The surface that the nanobody came to cover lies toward the N-terminal end of an Entamoeba RWD domain-containing protein. It takes in one side of a helix, parts of nearby strands and a loop rich in acidic residues.

Target sequence: MSVKKPRFAVLLEDCENGQHGNLTFVSYFLQNEDDTSLSNWNGEFLFKDGSSLSFTVKCPEQYPAEVPEVTFKKVPRCTSKIQFNRNTISPVCQICKDWLNIDYNKRNLDALFTLIHDNLK

Starting nanobody (VHH) sequence: QVQLQESGGGTVQPGGSLKLSCSAAPESTLRRMFVGWFRQAPGQEREFVAGINLRDGNTYYADSVKGRFTISRDNAMNAVYLQMNSVKAEDTAVYYCAAYSLVRVGGGYGIIPYWGQGTQVTVSS

Backbone model:
Amino acid sequence: MSVKKPRFAVLLEDCENGQHGNLTFVSYFLQNEDDTSLSNWNGEFLFKDGSSLSFTVKCPEQYPAEVPEVTFKKVPRCTSKIQFNRNTISPVCQICKDWLNIDYNKRNLDALFTLIHDNLK
Amino acid sequence: QVQLQESGGGTVQPGGSLKLSCSAAPESTLRRMFVGWFRQAPGQEREFVAGINLRDGNTYYADSVKGRFTISRDNAMNAVYLQMNSVKAEDTAVYYCAAYSLVRVGGGYGIIPYWGQGTQVTVSS
Repeated sequence: MSVKKPRFAVLLEDCENGQHGNLTFVSYFLQNEDDTSLSNWNGEFLFKDGSSLSFTVKCPEQYPAEVPEVTFKKVPRCTSKIQFNRNTISPVCQICKDWLNIDYNKRNLDALFTLIHDNLK
Repeated sequence: QVQLQESGGGTVQPGGSLKLSCSAAPESTLRRMFVGWFRQAPGQEREFVAGINLRDGNTYYADSVKGRFTISRDNAMNAVYLQMNSVKAEDTAVYYCAAYSLVRVGGGYGIIPYWGQGTQVTVSS
């Protein structure tokens, strides 16, 4: 069993992954210079027709043992695997359960956004 | 651009101690950066060992080293140290330091990593 990465190490990797642009369908980055916990992010899903869908992410203190809160400016059309409480993805929905089933050391924002993207219409 | 120089690697017996250093080039500083130690054994993925956020002084440790390794900094924040105590055979690896600076990107902030070249630590009886 691999040693579990501490929260800070996972978030540093999330910063590098977002900056490298590994996923072509999403862009994300930290909201503020003074966020020393690396917890609060802005992002946009990018669609082939040139439109975009803006969201924010709040990584909880227990990240990645708990799923990040993803809040959209406008609730998107999606499959039944994503459910919303107001504009925020419900943590009990299927994509959140799927993300939590990923190996602990491979849970990251890229994986979460991939699951979300695969379920947007 | 930050250039990092690692030093202090070598051979140590099980149960012994070793101190690694990661320093910025003389005209640079690590102040306000995030600095971490990572290690990689042959055939294995690189893993996080310890880190320090130089903006607030908070430290972080992998479970495998907690209580045995200590990360610290010099007063001028030009160097970060990894004190390795009670070393075990599984601590054998190339140890890398990395420093991360915040940069403005798009509508927010990202980080740029600067990596050292690595220093070998070998634990053998």

Residues are numbered sequentially along each chain, without an antibody numbering scheme, and every substitution belongs to the binder. All structures and changes in binding were predictions, not measurements. Each trial was compared with the parent sequence, meaning the best design up to that point.

Trial 1 combined R32E in CDR1, N53H and D56S in CDR2, and Y109M in CDR3. The starting nanobody could not be placed reliably on the target, so the old residues had no known partners. With these substitutions, affinity was predicted to decrease. The variant's position was also uncertain, leaving no contacts to explain the loss, and it was dropped.

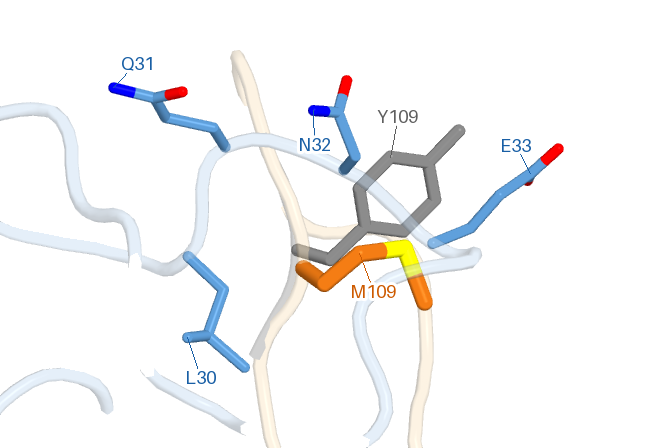
Y109M with target residues L30, Q31, N32 and E33, showing the old side chain in gray, the new one in orange and the target's residues in blue. The close-ups each come from a single predicted structure, whose polar contacts are dashed; the text counts only contacts that most of the models share.

Trial 2 made Y100R and V105Y, two CDR3 positions with no assigned contacts. Modelled binding suffered. One substitution added a positive charge and the other a bulky ring, but without a dependable model of the complex, neither could be blamed.

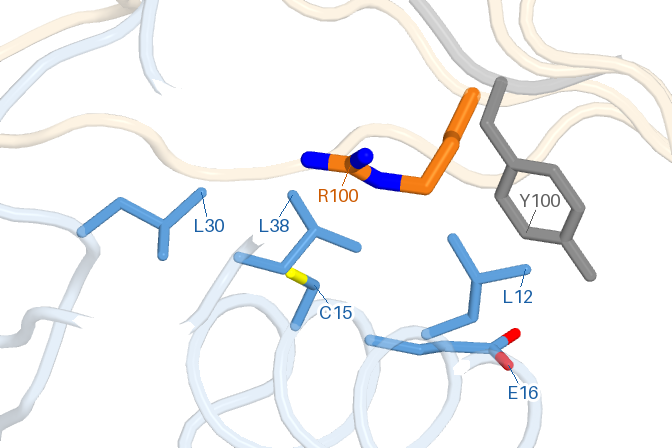
Y100R with target residues L12, C15, E16, L30 and L38.

Trial 3 shortened two tyrosines whose partners were unknown, through Y60V in CDR2 and Y100S. The predicted outcome for engagement of the target was a loss. Removing two aromatic rings may have cost useful surface, although the placement was too doubtful to show it.

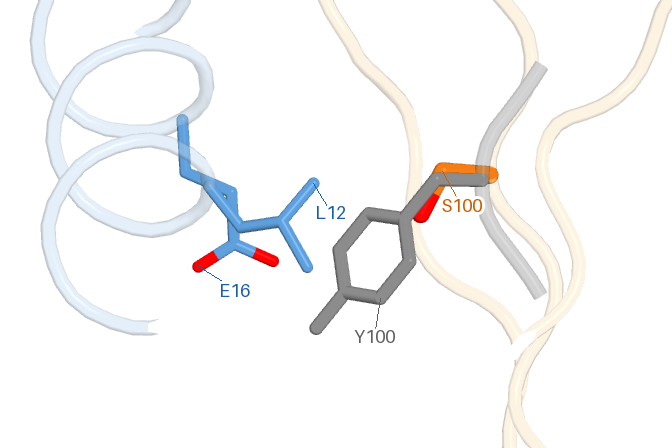
Y100S with target residues L12 and E16.

Trial 4 paired Y100D with I111F, both in CDR3 and neither with established contacts. After these substitutions, the nanobody was expected to bind more loosely. It again lacked a trustworthy position, so the acid and the added ring could not be judged separately.

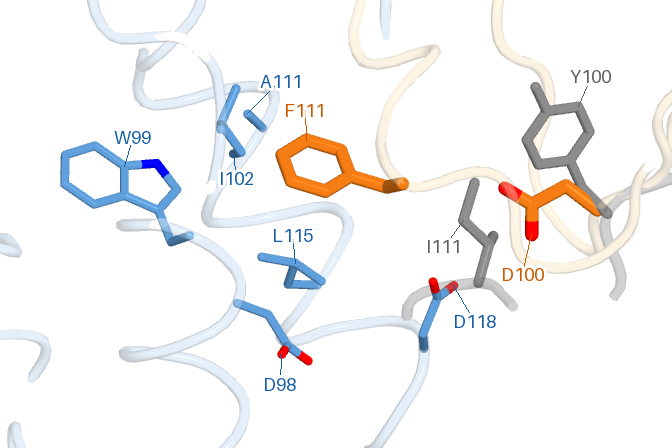
I111F and Y100D, with the old binder laid onto the new pose, beside target residues including D98, W99, I102 and L115.

Trial 5 tried F34L in CDR1 with I111P, again with no known partners for the old residues. With this pair, predicted affinity stayed about where it was. A tie between two poorly placed designs said little about either position, and the starting sequence remained the parent.

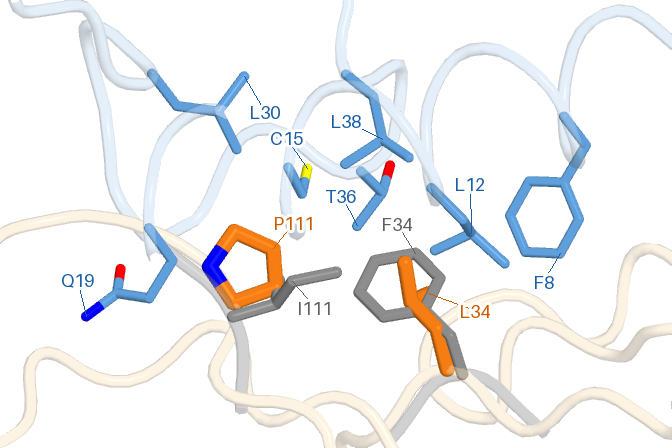
F34L and I111P with target residues including F8, L12, C15, Q19 and L38.

Trial 6 made the single CDR3 substitution L102M, at a leucine with no assigned contacts. Modelled binding improved, and the variant became the parent sequence. The nanobody now had a defined position, with M102 lying against the target's L30 and E33. Methionine is longer and more flexible than leucine, which may have let it reach both the hydrophobic L30 and the carbon stem of the glutamate.

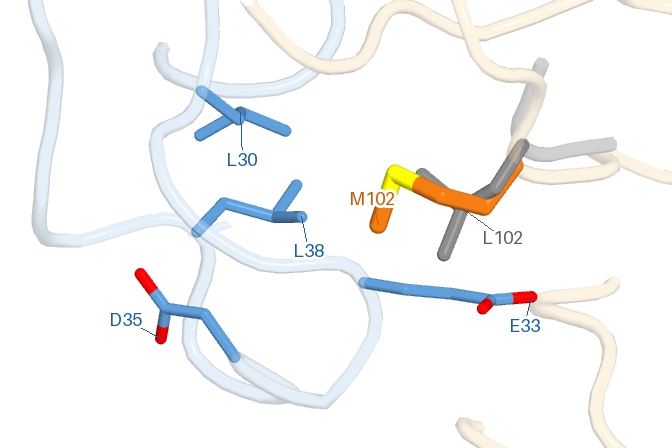
L102M with target residues L30, E33, D35 and L38.

Trial 7 combined F34Y, N53D, Y100H and G108I. In the new parent, F34 rested on the target's F8, N53 hydrogen-bonded to the backbone of target T36, Y100 lay against target L12, and G108 grazed target F29 and L30. The predicted outcome was a large loss, and the defined position disappeared. Added polarity beside hydrophobic residues, an acid near an acidic loop and bulk in place of glycine were all plausible causes.

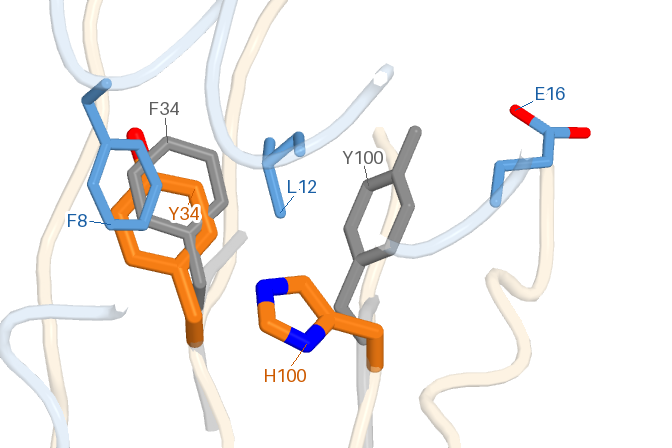
F34Y and Y100H with target residues F8, L12 and E16.

Trial 8 tested Y60R alone, replacing a tyrosine that sat against the target's F8. After this substitution, the nanobody was expected to bind far more loosely, and it could no longer be placed with confidence. A flexible, charged arginine was probably a poor replacement for a flat ring covering an exposed phenylalanine.

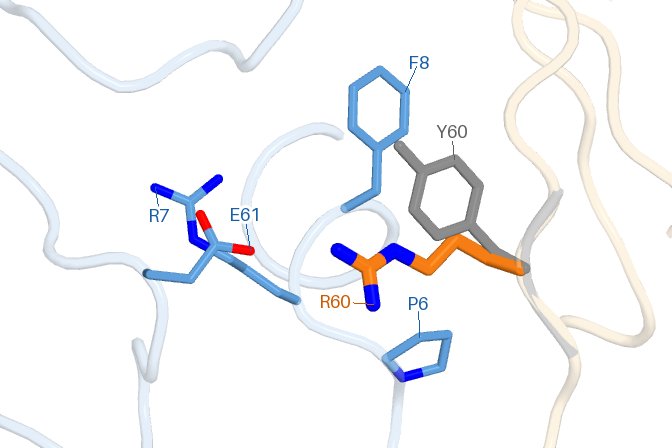
Y60R, with the variant laid onto the earlier design's pose, beside target residues P6, R7, F8 and E61.

Trial 9 brought together R32S, F34R, Y100W and P113L. R32 had no consistent partner, while F34 met the target's F8, Y100 met its L12 and P113 brushed its E16. With this set, predicted affinity fell steeply, and no reliable interface remained. A charge beside F8 or an oversized ring beside L12 could have been responsible, but the trial isolated neither.

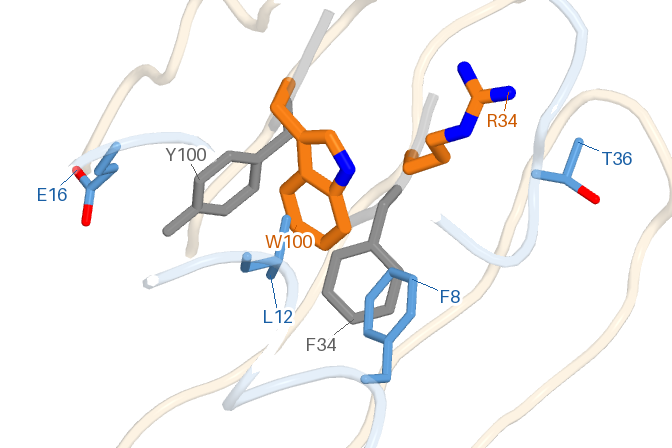
F34R and Y100W with target residues F8, L12, E16 and T36.

Trial 10 made Y100K by itself, removing the ring that lay on the target's L12. Modelled binding suffered badly, and the nanobody's position became uncertain. Lysine might seem a match for the target's nearby E16, but any attraction apparently failed to make up for the ring's broad contact with the leucine.

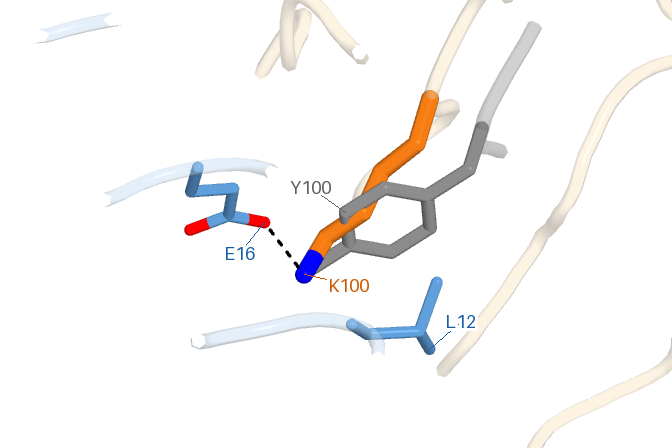
Y100K with target residues L12 and E16.

Trial 11 tested Y109F. The tyrosine lay along the target's Q31, N32 and E33, and its backbone hydrogen-bonded to that of target L30. The predicted outcome was essentially no change, so the parent was kept. F109 preserved all these interactions and also leaned on L30, while the binder's D63 picked up target V3. The hydroxyl therefore seemed dispensable, with the ring and main chain supplying the contacts.

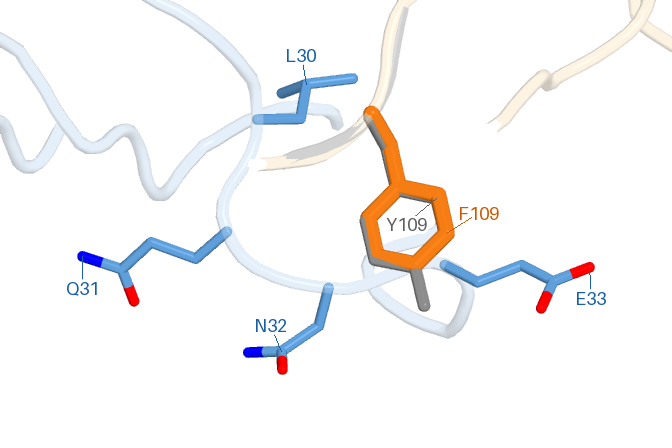
Y109F with target residues L30, Q31, N32 and E33.

Trial 12 combined F34M, D56R, Y60V and I111V. F34 and Y60 shared the target's F8, and D56 lightly touched its T36. I111 sat against target L12 and C15, with a backbone hydrogen bond to target Q19. After these substitutions, the nanobody was expected to bind more loosely, and its placement was unreliable. Losing both rings around F8 while shortening residue 111 may have thinned the hydrophobic contact, though the charge reversal could also have mattered.

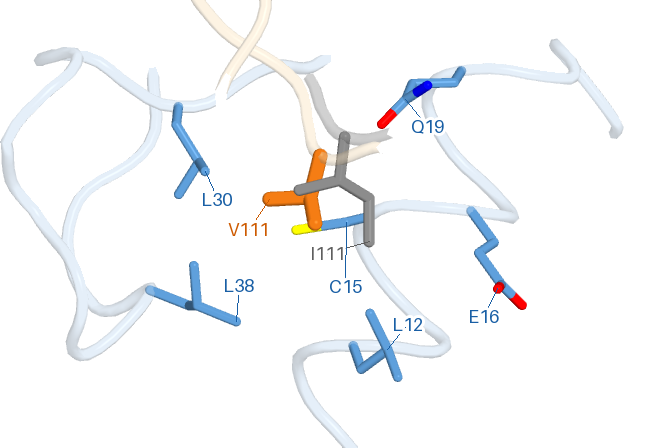
I111V with target residues including L12, C15, E16 and Q19.

Trial 13 made Y100V alone, at the tyrosine covering the target's L12. With valine there, affinity was predicted to decrease. The complex stayed well defined, V100 still reached L12, and the binder's N53 gained a hydrogen bond to target T36. However, the binder's F48 lost target A9, and its Y60 lost target F8. The smaller side chain may have let the nanobody shift, showing how one substitution can disturb contacts elsewhere.

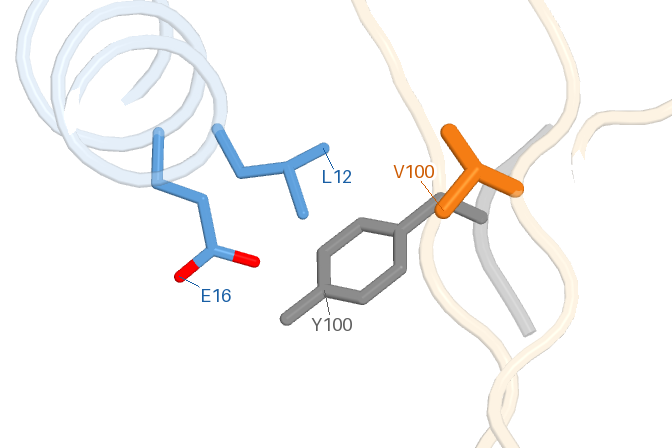
Y100V with target residues L12 and E16.

Trial 14 paired Y100N with I111K. Both old residues touched the target's L12, and I111 also met its C15 and Q19. Modelled binding suffered severely, with no credible placement left. Putting an amide and a charge against the same hydrophobic stretch of helix was the likely problem, although their shares could not be separated.

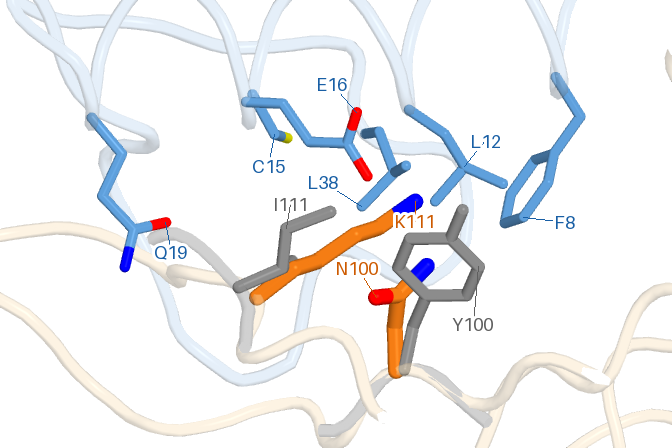
I111K and Y100N, with the variant laid onto the earlier design's pose, beside target residues including L12, C15, E16 and Q19.

Trial 15 tested Y100T, again replacing the ring on the target's L12. The predicted outcome was a large loss, and the position of the nanobody became doubtful. Threonine resembles valine in shape but carries a hydroxyl in place of one methyl group. Its poorer showing suggested that this site needed nonpolar surface as well as size.

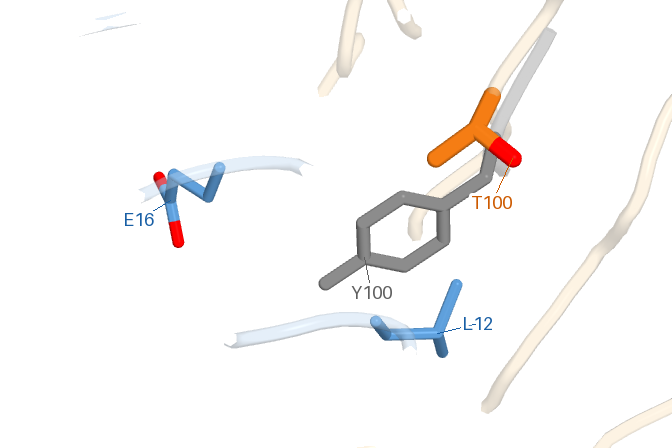
Y100T with target residues L12 and E16.

Trial 16 combined R32Y, M102D, G108L and Y109R. R32 had no regular partner, M102 lay on the target's L30 and E33, G108 skimmed its F29 and L30, and Y109 ran along its L30 to E33. After these substitutions, the nanobody was expected to bind more loosely, and no dependable interface emerged. An aspartate at 102 could have been repelled by E33 while covering L30 poorly, but it was only one of several suspects.

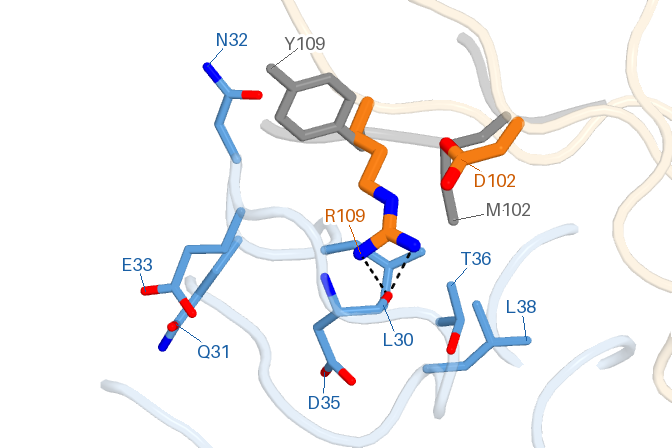
Y109R and M102D with target residues including L30, Q31, N32, E33 and D35.

Trial 17 paired F34I with N53V, replacing a ring on the target's F8 and an amide hydrogen-bonded to the backbone of its T36. With this pair, predicted affinity rose sharply, and the variant, still carrying M102, became the parent sequence. I34 touched both F8 and target L38, while V53 settled against T36. The binder's Y100 and P113 gained contact with target E16, although hydrogen bonds were lost from binder R55 to the backbone of target E33 and from the backbone of binder I111 to target Q19. Two compact, branched hydrophobic side chains probably allowed a closer fit that outweighed those bonds, but neither could be credited alone.

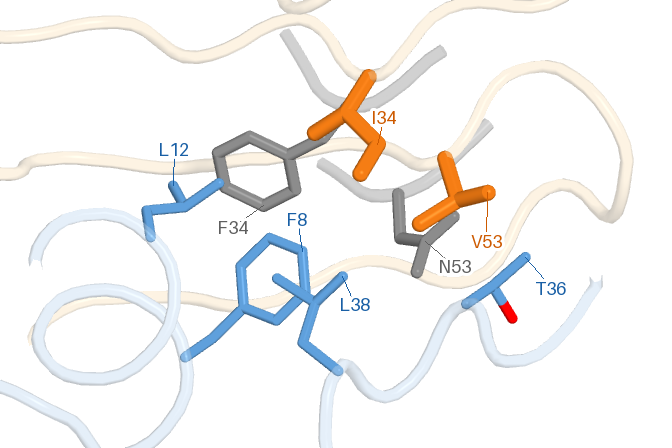
F34I and N53V with target residues F8, L12, T36 and L38.

Trial 18 combined R55I in CDR2 with G106P, G110A and I111L in CDR3. R55 lay against the target's D34, G106 had no steady partner, G110 grazed target Q19, and I111 now rested on target C15 and E16. Modelled binding improved, and all four substitutions were kept. L111 touched C15 and L38, which the binder's I34 no longer reached. P106 and A110 each brushed target F29, and I55 made no lasting contact. Replacing two glycines may have stiffened CDR3, and leucine may have fitted better between C15 and L38, but the contacts did not settle the cause.

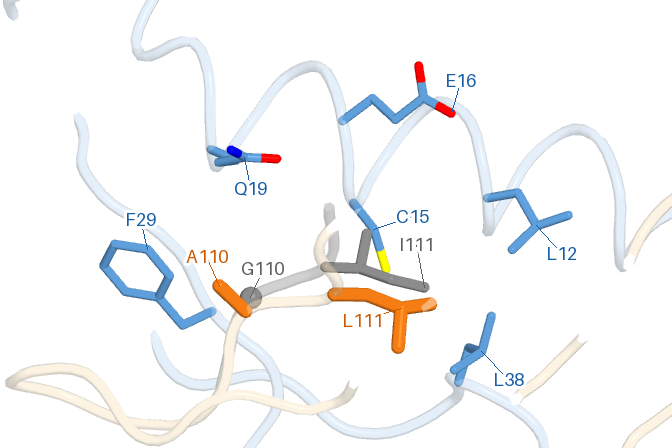
I111L and G110A with target residues including C15, E16, Q19, F29 and L38.

That variant was the best design overall, carrying F34I, N53V, R55I, L102M, G106P, G110A and I111L. It was predicted to bind far better than the starting nanobody, and its interface was modelled with confidence.

Final sequence: QVQLQESGGGTVQPGGSLKLSCSAAPESTLRRMIVGWFRQAPGQEREFVAGIVLIDGNTYYADSVKGRFTISRDNAMNAVYLQMNSVKAEDTAVYYCAAYSMVRVPGGYALIPYWGQGTQVTVSS

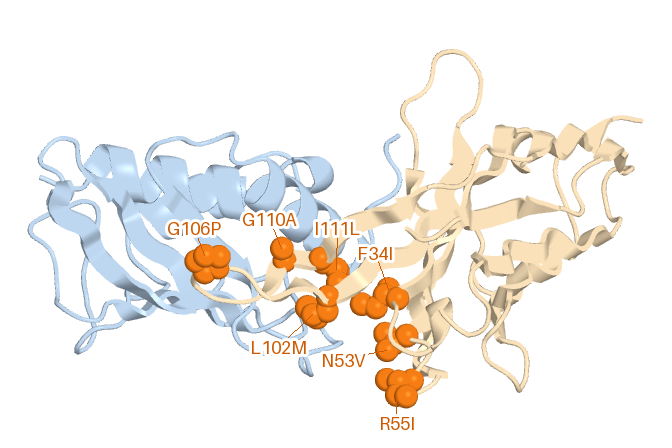
The whole final complex, with the target in pale blue, the binder in pale orange and the side chains that differ from the start as orange spheres.

Against this target, the predictions favored hydrophobic cover for the helix. The binder's I34, Y60 and framework residue F48 surrounded target F8, with F48 also reaching target P6, A9 and L12. Binder Y100 lay on target L12 and E16 and hydrogen-bonded to the latter, and no design that replaced it matched its parent. Farther along, the aliphatic L111 and I112 of the binder met target C15 and L38, and target Q19, respectively.

Along the strands and loop, the predictions favored a flexible, nonpolar methionine at binder position 102, against target L30 and E33. They accepted either tyrosine or phenylalanine at 109, with its backbone bonded to that of target L30. Binder V105 covered target F29, and the backbone of binder G107 hydrogen-bonded to target N42. Target T36 was served by a small hydrophobic side chain, binder V53, and a hydrogen bond from binder D56.

The clearest things to avoid, according to the predictions, were arginine at binder position 60 and a small or charged side chain at 100. Charges at 34, 102, 109 and 111 also appeared only in poorer designs, though always alongside other substitutions. Overall, the models favored well-fitted nonpolar side chains over the target's F8, L12, L30 and L38, even at the price of some hydrogen bonds.